Designing a nanobody against a VRR-NUC domain protein

A phenylalanine on one of the target's helices, cupped by the nanobody's framework and CDR3, marks this binding site. The target is a VRR-NUC domain-containing protein from Methylorubrum. All structures and binding effects here are model predictions, and experiments might show something different.

Target sequence: MRAPGSTSRRTGARKLAGAVPMRESAIQAAVVQHWRLFGQPHTLVAAIPNEAAKGQPGLTKGLPDLLVIGGRVRIAFLELKTPNGSLSFEQKLFRNLCAFVGIECVAAYGRDEPIAVLEGWGILRPNLNGPVR

Starting nanobody: QVQLQESGGGSVQAGGSLKLSCAASGRTSSIEDMGWFRQAPGQDREFVATIFRDGDTLYADSVKGRFTISRDNAKNTGYLQMNSLKPEDTAVYYCAAVARGSRNYFGRIAYWGQGTQVTVSS

The two are predicted to dock like this:
């Protein structure tokens, strides 16, 4: 178990195996909750509502799951996938538009990869090998 | 860093064909998607075609059915086969590639070639 210092107490250091099924909504909730606990000041990780709005005029297919503000990216998007998930055609188009205009848009798989992305973007406090004071 | 170099441009009569090539060098293992854009004088740059890492393709409506994008990952080269060319296809054609960022930064970066002229005369 990696027991984060000032973070929530968890039993054991059980890693989630890639064979354990996970739903995208559960991954999303876990990522947002992790940010609430370990987010850097002046950052935001917010869900983009697009499933309930499917079919609404003026809405865009392929929008990613999360809007991210702050850190070294200033504004970015994060698409969350189960370990076995894949990007839809519309999601691939959105990611390419972002690349061409200089906006970060990353697809991350499972529970751990999104956290690593947010850490690398400076959205989360670093996960160091011990207490940093 | 990825560098892109286009080749295969030139002049052709309407109804003719050309095949453009885009050779990539540098951090080529980081390339995910490749694509083509074009720009005619006095106009904005226009999307032409994209081929994704998984082989999916997308074309602008104006070229659909006439142009075919492909890639050879072993040679790090993309291609645009252009058939049934029209004077309206006259433009500078730019290759683009989208690549992964460094290992401690997950962003995606677009790289552009210098462009190759395609001229279609009636």
């Amino acid at each position: 178990m990696r027991a984060p210092g000032s973070t929530s107490r968890r039993t054991g250091a059980r890693k989630l195996a890639g064979a354990v099924p996970m739903r995208e909504s559960a991954i999303q909730a876990a990522v947002v909750q992790h940010w609430r606990l370990f987010g850097q000041p002046h950052t935001l990780v917010a869900a983009i509502p697009n499933e309930a709005a499917k079919g609404q005029p003026g809405l865009t297919k392929g929008l990613p799951d999360l809007l991210v503000i702050g850190g070294r990216v200033r504004i970015a998007f994060l698409e969350l996938k189960t370990p076995n998930g894949s990007l839809s055609f519309e999601q691939k188009l959105f990611r390419n538009l972002c690349a061409f205009v200089g906006i970060e848009c990353v697809a991350a798989y499972g529970r751990d990869e999104p956290i690593a992305v947010l850490e690398g973007w400076g959205i989360l406090r670093p996960n160091l090998n011990g207490p940093v004071r | 860093q990825v560098q892109l170099q286009e080749s295969g441009g030139g002049s052709v009569q309407a109804g003719g064909s050309l095949k453009l090539s885009c050779a990539a060098s540098g951090r080529t293992s980081s390339i995910e998607d490749m694509g083509w854009f074009r720009q005619a004088p006095g106009q904005d740059r226009e999307f032409v075609a994209t081929i994704f890492r998984d082989g999916d393709t997308l074309y602008a409506d104006s070229v659909k059915g006439r142009f075919t994008i492909s890639r050879d990952n072993a040679k790090n080269t993309g291609y645009l086969q252009m058939n049934s060319l029209k004077p309206e296809d006259t433009a500078v054609y730019y290759c683009a590639a989208v690549a992964r960022g460094s290992r401690n930064y997950f962003g995606r970066i677009a790289y552009w070639g210098q462009g190759t002229q395609v001229t279609v005369s009636s």

Numbering is sequential along each chain, not by an antibody scheme. That phenylalanine is the target's Phe100, and its helix also presents Phe89, Lys92, Leu93, Arg95, Asn96 and Ala99. Mutations are always in the nanobody, and the residues they touch are the target's. Each design is compared with the parent, the best design up to that point.

1. What does p.Glu32Tyr + p.Gly107Tyr do, given that Glu32 in CDR1 forms a salt bridge with target Arg95 and Gly107 in CDR3 only grazes target Glu104 and Val106? Predicted binding is reduced, and the nanobody has no reliable placement. Tyrosine cannot supply the negative charge at 32 and may be too bulky at 107; either could be responsible.

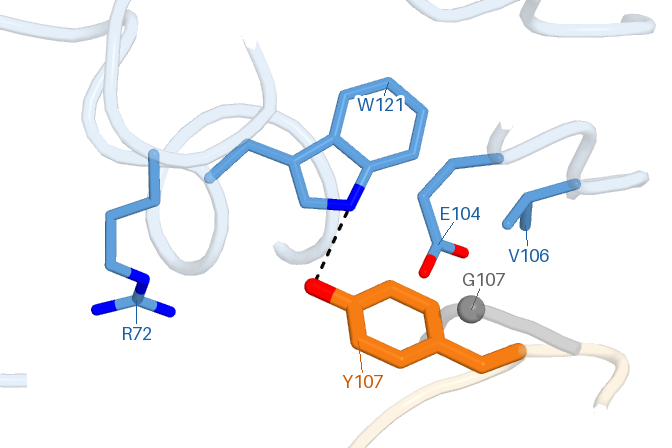
Close-up of p.Gly107Tyr, with the old residue in gray, the new one in orange and target Arg72, Glu104, Val106 and Trp121 in blue. Each close-up shows one of several predicted models, with close polar atoms joined by dashes; only those that persist from model to model count as bonds in the text.

2. Asp33 in CDR1 hydrogen-bonds to target Asn96, while Phe106 in CDR3 rests on target Val106, Ala116 and Val117. How does p.Asp33Lys + p.Phe106Trp fare? It is expected to be a weaker binder, with an uncertain binding mode. Lysine brings positive charge toward an already basic helix, and tryptophan may overfill the hydrophobic patch.

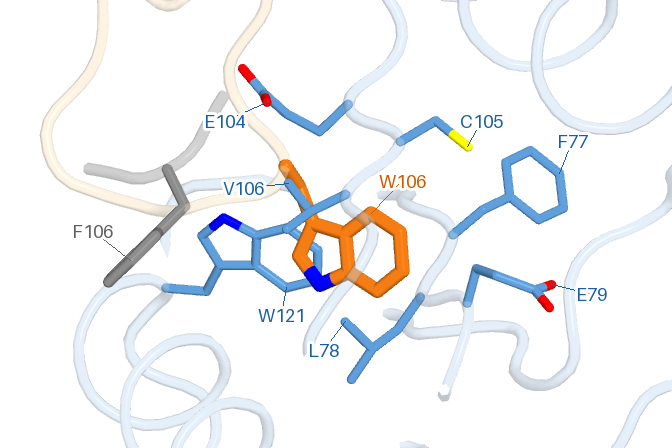
p.Phe106Trp overlaid on the parent's pose, near target Glu104, Cys105, Val106 and Trp121.

3. In CDR3, Val98 lies against target Ala99 and Phe100, and Asn104 brushes target Gly120. What follows from p.Val98Ile + p.Asn104Ser? Computed binding goes up, and this design becomes the parent. Ile98 keeps valine's contacts and also reaches target Asn96, while Ser104 makes no lasting contact. Nanobody Tyr105 gains a backbone hydrogen bond with target Trp121, though nanobody Phe106 leaves target Val106. Isoleucine's extra carbon plausibly fills space beside the helix, but the serine may contribute too.

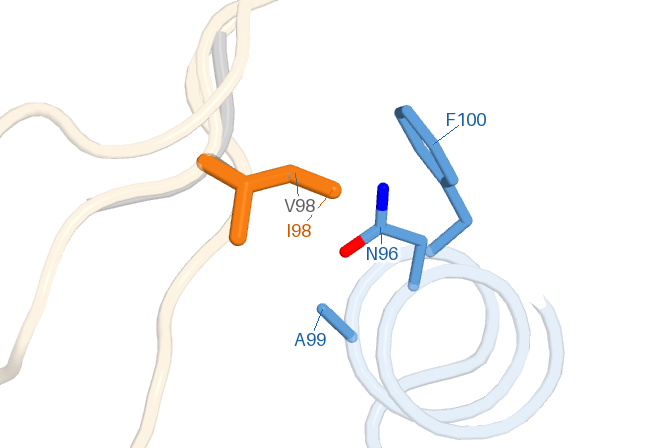
p.Val98Ile beside target Asn96, Ala99 and Phe100.

4. Phe52 in CDR2 sits against target Phe89, Lys92 and Leu93. Arg108 in CDR3 hydrogen-bonds to target Asn96 and lies along target Arg95 despite their like charges. What is the effect of p.Phe52Leu + p.Arg108Ile? The pair is expected to reduce affinity sharply, and no dependable complex emerges. Leucine lacks the flat ring, and isoleucine gives up arginine's reach and hydrogen bonding, which may outweigh any relief from repulsion.

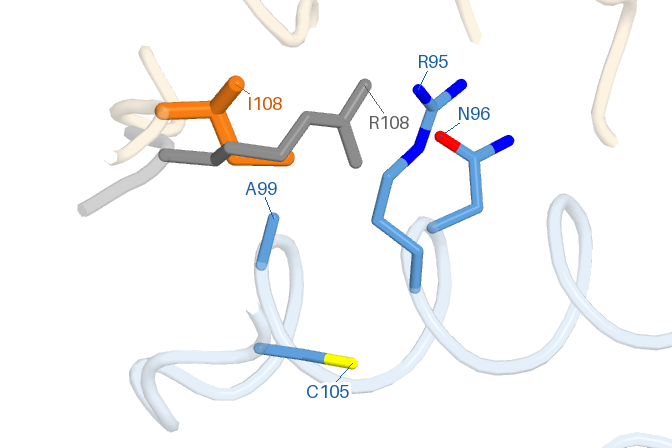
p.Arg108Ile near target Arg95, Asn96, Ala99 and Cys105.

5. How does p.Phe52His + p.Arg108Glu compare, replacing the same ring by target Phe89 and the same arginine by target Arg95? Computed binding goes far down, leaving the geometry unresolved. Glutamate could in principle pair with Arg95, but no benefit shows. Histidine, smaller and more polar than phenylalanine, may suit the hydrophobic patch poorly enough to mask one.

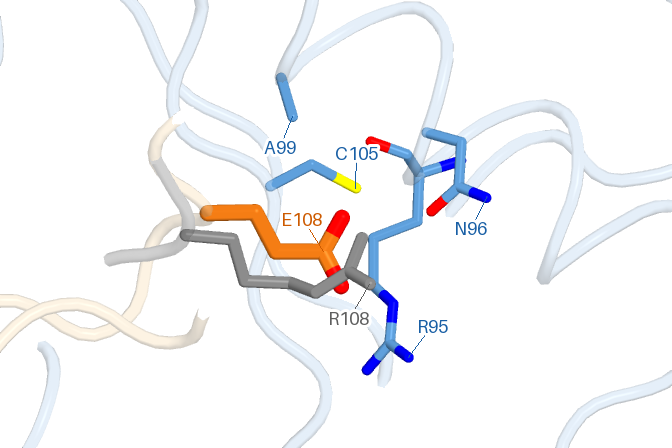
p.Arg108Glu superimposed on the parent's pose, with target Arg95, Asn96, Ala99 and Cys105.

6. Asp56 in CDR2 shares target Phe89 with nanobody Phe52 and forms a salt bridge with target Lys92. What happens with p.Phe52Tyr + p.Asp56Phe? Predicted binding is greatly reduced, without a trustworthy pose. Phenylalanine at 56 cannot make the salt bridge, and the hydroxyl added at 52 may be hard to accommodate.

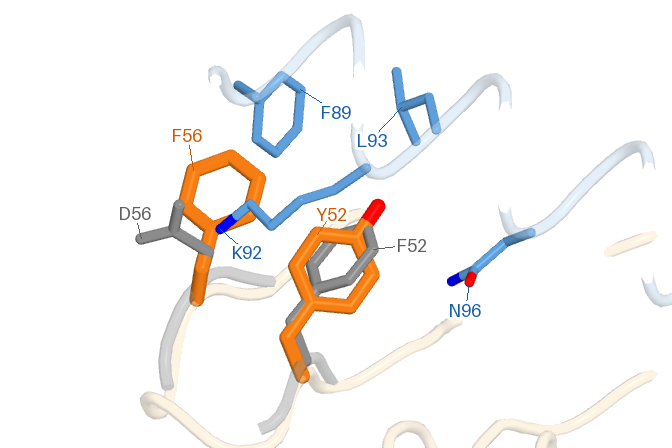
p.Phe52Tyr + p.Asp56Phe laid onto the parent's pose, facing target Phe89, Lys92, Leu93 and Asn96.

7. What about p.Phe52Met + p.Ala96Met, which replaces both the ring against target Phe89, Lys92 and Leu93 and a small CDR3 side chain against target Phe100? This is expected to be a much weaker binder, and its position is unsettled. Flexible methionine may be a poor stand-in for a rigid ring at 52, and may crowd Phe100 at 96.

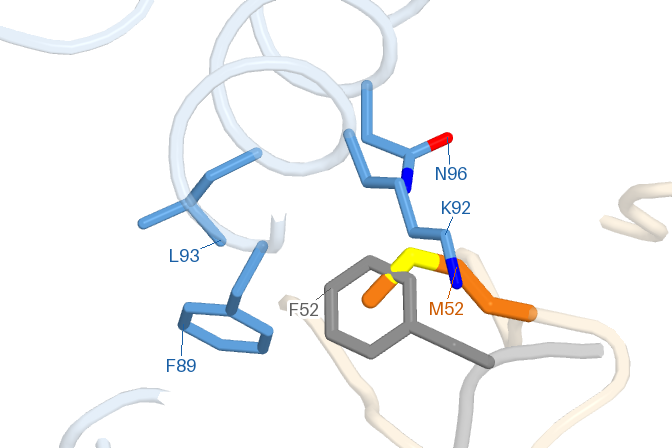
p.Phe52Met with target Phe89, Lys92, Leu93 and Asn96.

8. Leu58 in CDR2 contacts target Phe89 and Leu93, and Gly107 still skims target Glu104 and Val106. Where does p.Leu58Tyr + p.Gly107Ser lead? It is expected to enhance affinity, and both mutations are carried forward. Tyr58 covers the same residues as leucine, and Ser107 hydrogen-bonds to Glu104. Nanobody Asp33 and Phe52 now press on target Asn96, and nanobody Phe106 regains target Val106, while the salt bridge from nanobody Glu32 and the backbone bond from nanobody Tyr105 disappear. A broader aromatic face and a small hydrogen-bond donor are both plausible sources of the gain.

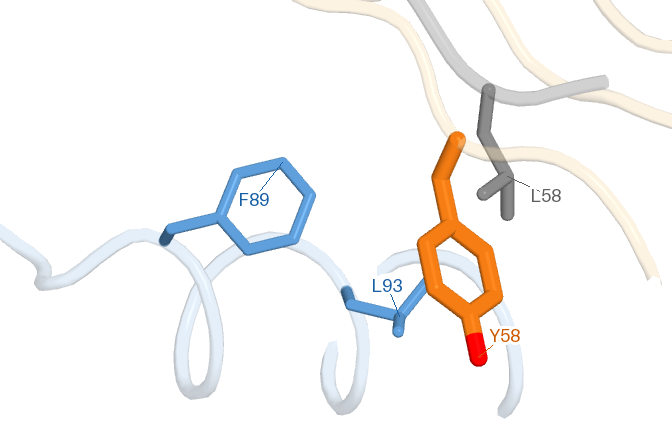
p.Leu58Tyr against target Phe89 and Leu93.

9. Phe52 now spans target Phe89, Lys92, Leu93 and Asn96, and nanobody Phe106 touches target Val106, Glu113 and Val117. What comes of p.Phe52Tyr + p.Phe106Met? Computed binding drops steeply, and the model cannot place the nanobody with confidence. Both hydrophobic anchors change together, one gaining a hydroxyl and the other losing its ring, so their costs cannot be separated.

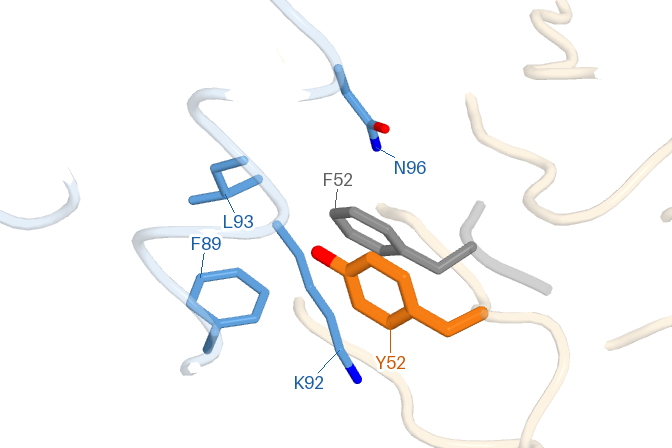
p.Phe52Tyr near target Phe89, Lys92, Leu93 and Asn96.

10. Asp33 touches and hydrogen-bonds to target Asn96, and Asp54 in CDR2 forms a salt bridge with target Lys92. How does p.Asp33Leu + p.Asp54Trp perform? Predicted binding is strongly reduced, with no convincing arrangement of the chains. Hydrophobic side chains probably leave this polar stretch of the helix without suitable partners.

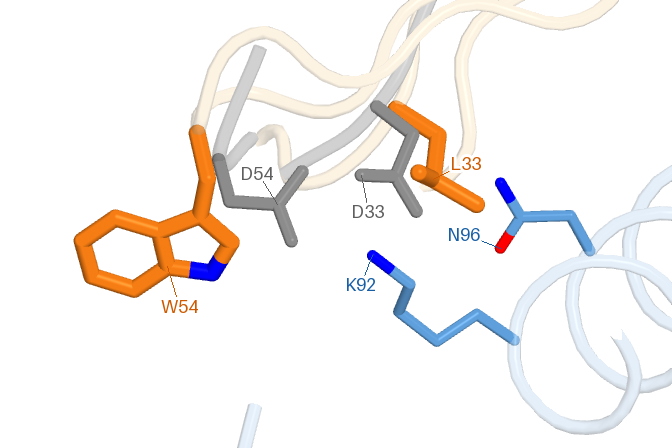
p.Asp33Leu + p.Asp54Trp overlaid on the parent's pose, by target Lys92 and Asn96.

11. In CDR3, Arg100 has no persistent contact and Ala110 touches target Phe100. What does p.Arg100Pro + p.Ala110Pro bring? Predicted binding is improved, making this the new parent. Nanobody Pro100 stays clear of the target, while Pro110 meets both Ala99 and Phe100. Nanobody Glu32 recovers its salt bridge with target Arg95, and nanobody Thr50 settles against target Asn96 as nanobody Asp33 loses its packing there. Proline's ring may fit well against Phe100, and either proline could stiffen the loop.

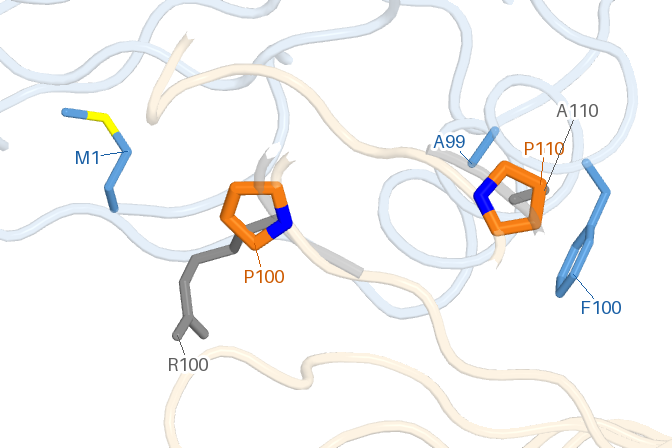
p.Arg100Pro + p.Ala110Pro with target Met1, Ala99 and Phe100.

12. Asp54 pairs with target Lys92, while Ser107 by now only brushes target Glu104. What results from p.Asp54Asn + p.Ser107Ala? It is expected to be a far weaker binder, lacking a well-defined pose. Asparagine keeps aspartate's shape but not its charge, which suggests that the salt bridge matters, although the lost serine hydroxyl may also count.

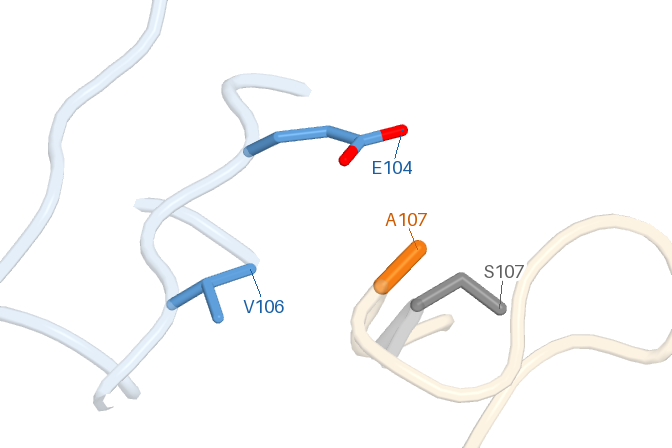
p.Ser107Ala near target Glu104 and Val106.

13. Asp33 hydrogen-bonds to target Asn96, which Phe52 also touches along with target Phe89, Lys92 and Leu93. What is the outcome of p.Asp33Tyr + p.Phe52Gln? Computed binding goes down heavily, and the docking is uncertain. The aromatic and polar roles trade places, probably leaving bulk beside Asn96 and an amide against a hydrophobic patch.

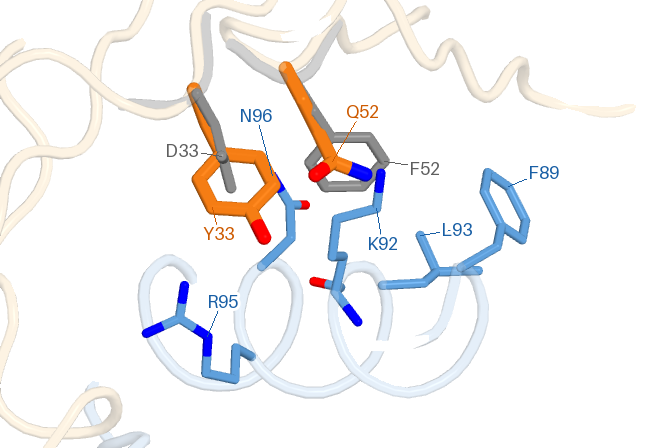
p.Asp33Tyr + p.Phe52Gln superimposed on the parent's pose, with target Phe89, Lys92, Leu93, Arg95 and Asn96.

14. Ile98 and Pro110 both lie against target Ala99 and Phe100. How does p.Ile98Phe + p.Pro110Gly affect the design? It is expected to reduce affinity greatly, and no reliable structure of the complex results. Phenylalanine may be too large at 98, while glycine removes packing surface and could loosen CDR3.

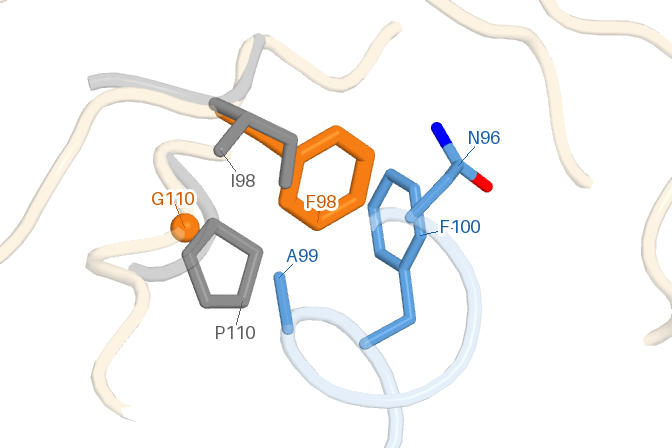
p.Ile98Phe + p.Pro110Gly laid onto the parent's pose, beside target Asn96, Ala99 and Phe100.

15. Neither Met34 in CDR1 nor Arg53 in CDR2 touches the target consistently. What does p.Met34Phe + p.Arg53Asp do? Predicted binding is essentially unchanged, and the parent is kept. The new side chains also stay off the target, which probably explains the tolerance. Elsewhere, nanobody Tyr105 meets target Arg72 and nanobody Ser107 hydrogen-bonds to target Glu104, while nanobody Phe106 slips off target Val106 and Val117.

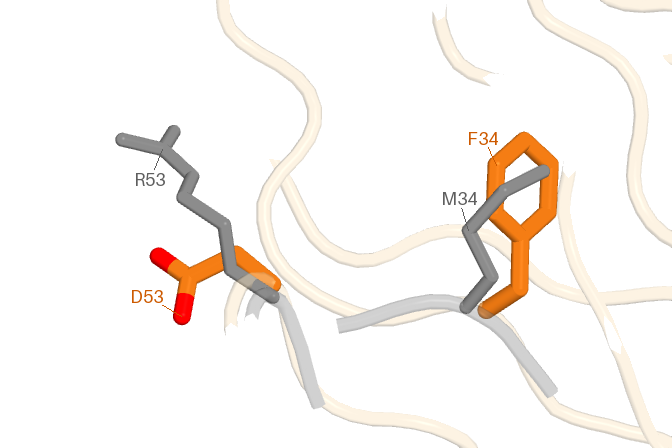
p.Met34Phe + p.Arg53Asp, with no target residue close enough to be drawn.

16. Phe52 and Asp56 both contact target Phe89 and Lys92, the aspartate through a salt bridge to the lysine. What follows from p.Phe52Asp + p.Asp56Thr? Computed binding falls a long way, and the nanobody's placement is in doubt. Moving the acid to 52 likely puts a charge against hydrophobic surface, and threonine cannot replace the ionic pairing at 56.

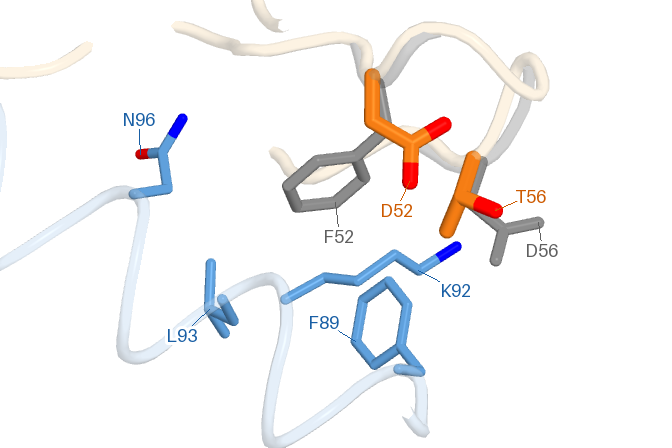
p.Phe52Asp + p.Asp56Thr overlaid on the parent's pose, facing target Phe89, Lys92, Leu93 and Asn96.

17. Thr50 in CDR2 rests on and hydrogen-bonds to target Asn96, and Arg108 still lies along target Arg95. How does p.Thr50Ser + p.Arg108Lys fare? Predicted binding is much reduced, although a pose is retained. Ser50 only grazes Asn96, and Lys108 leaves Arg95 and just brushes target Ala99; nanobody Ser107 gains a hydrogen bond to target Glu104. Threonine's methyl and arginine's flat guanidinium group may provide a fit that these similar residues cannot.

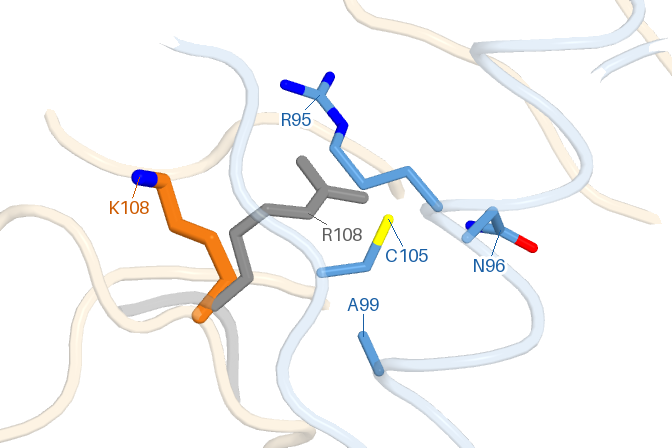
p.Arg108Lys near target Arg95, Asn96, Ala99 and Cys105.

18. Phe52 covers the target's Phe89, Lys92, Leu93 and Asn96, and Ile98 touches its Ala99 and Phe100. What happens with p.Phe52Leu + p.Ile98Val? It is expected to be a much weaker binder, with no clear binding mode. Valine at 98 supported a pose in the starting design, so the lost ring at 52 is the likelier cause.

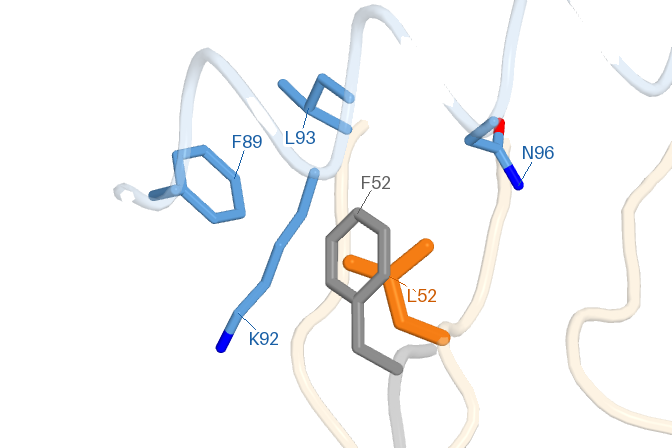
p.Phe52Leu with target Phe89, Lys92, Leu93 and Asn96.

The best overall is design 11, which carries p.Leu58Tyr + p.Val98Ile + p.Arg100Pro + p.Asn104Ser + p.Gly107Ser + p.Ala110Pro. Its predicted binding is greatly improved over the start, though its modelled interface is only moderately certain.

Final nanobody: QVQLQESGGGSVQAGGSLKLSCAASGRTSSIEDMGWFRQAPGQDREFVATIFRDGDTYYADSVKGRFTISRDNAKNTGYLQMNSLKPEDTAVYYCAAIAPGSRSYFSRIPYWGQGTQVTVSS

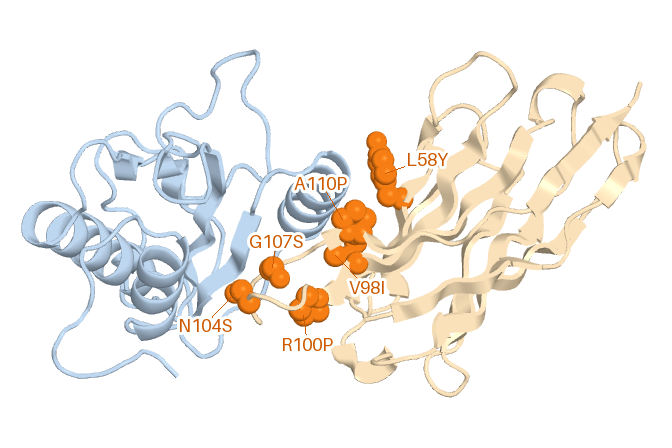
The whole final complex, with the target in pale blue, the nanobody in pale orange and the side chains that differ from the start as orange spheres.

What does this target want from a binder? Mutations come in pairs here, so single-position preferences remain inferences. The predictions favor hydrophobic cover at both ends of the helix. Nanobody Phe52 and Tyr58 present aromatic faces to target Phe89 and Leu93, and every design that replaces Phe52 has much lower computed binding. Around target Phe100, nanobody Phe37 and Trp112 work with compact nonpolar side chains at Ala96, Ile98 and Pro110. Nanobody Phe106 covers a separate patch at target Val106 and Val117.

Along the helix, the predictions favor matched polar partners: nanobody Asp54 and Asp56 for target Lys92, nanobody Glu32 for target Arg95, and nanobody Asp33 and Thr50 for target Asn96. They also favor keeping nanobody Arg108, despite its like-charged neighbor, and a small residue such as serine at 107. They argue against removing the acidic groups, adding much bulk around target Phe100, or assuming that a chemically similar substitute will preserve a contact.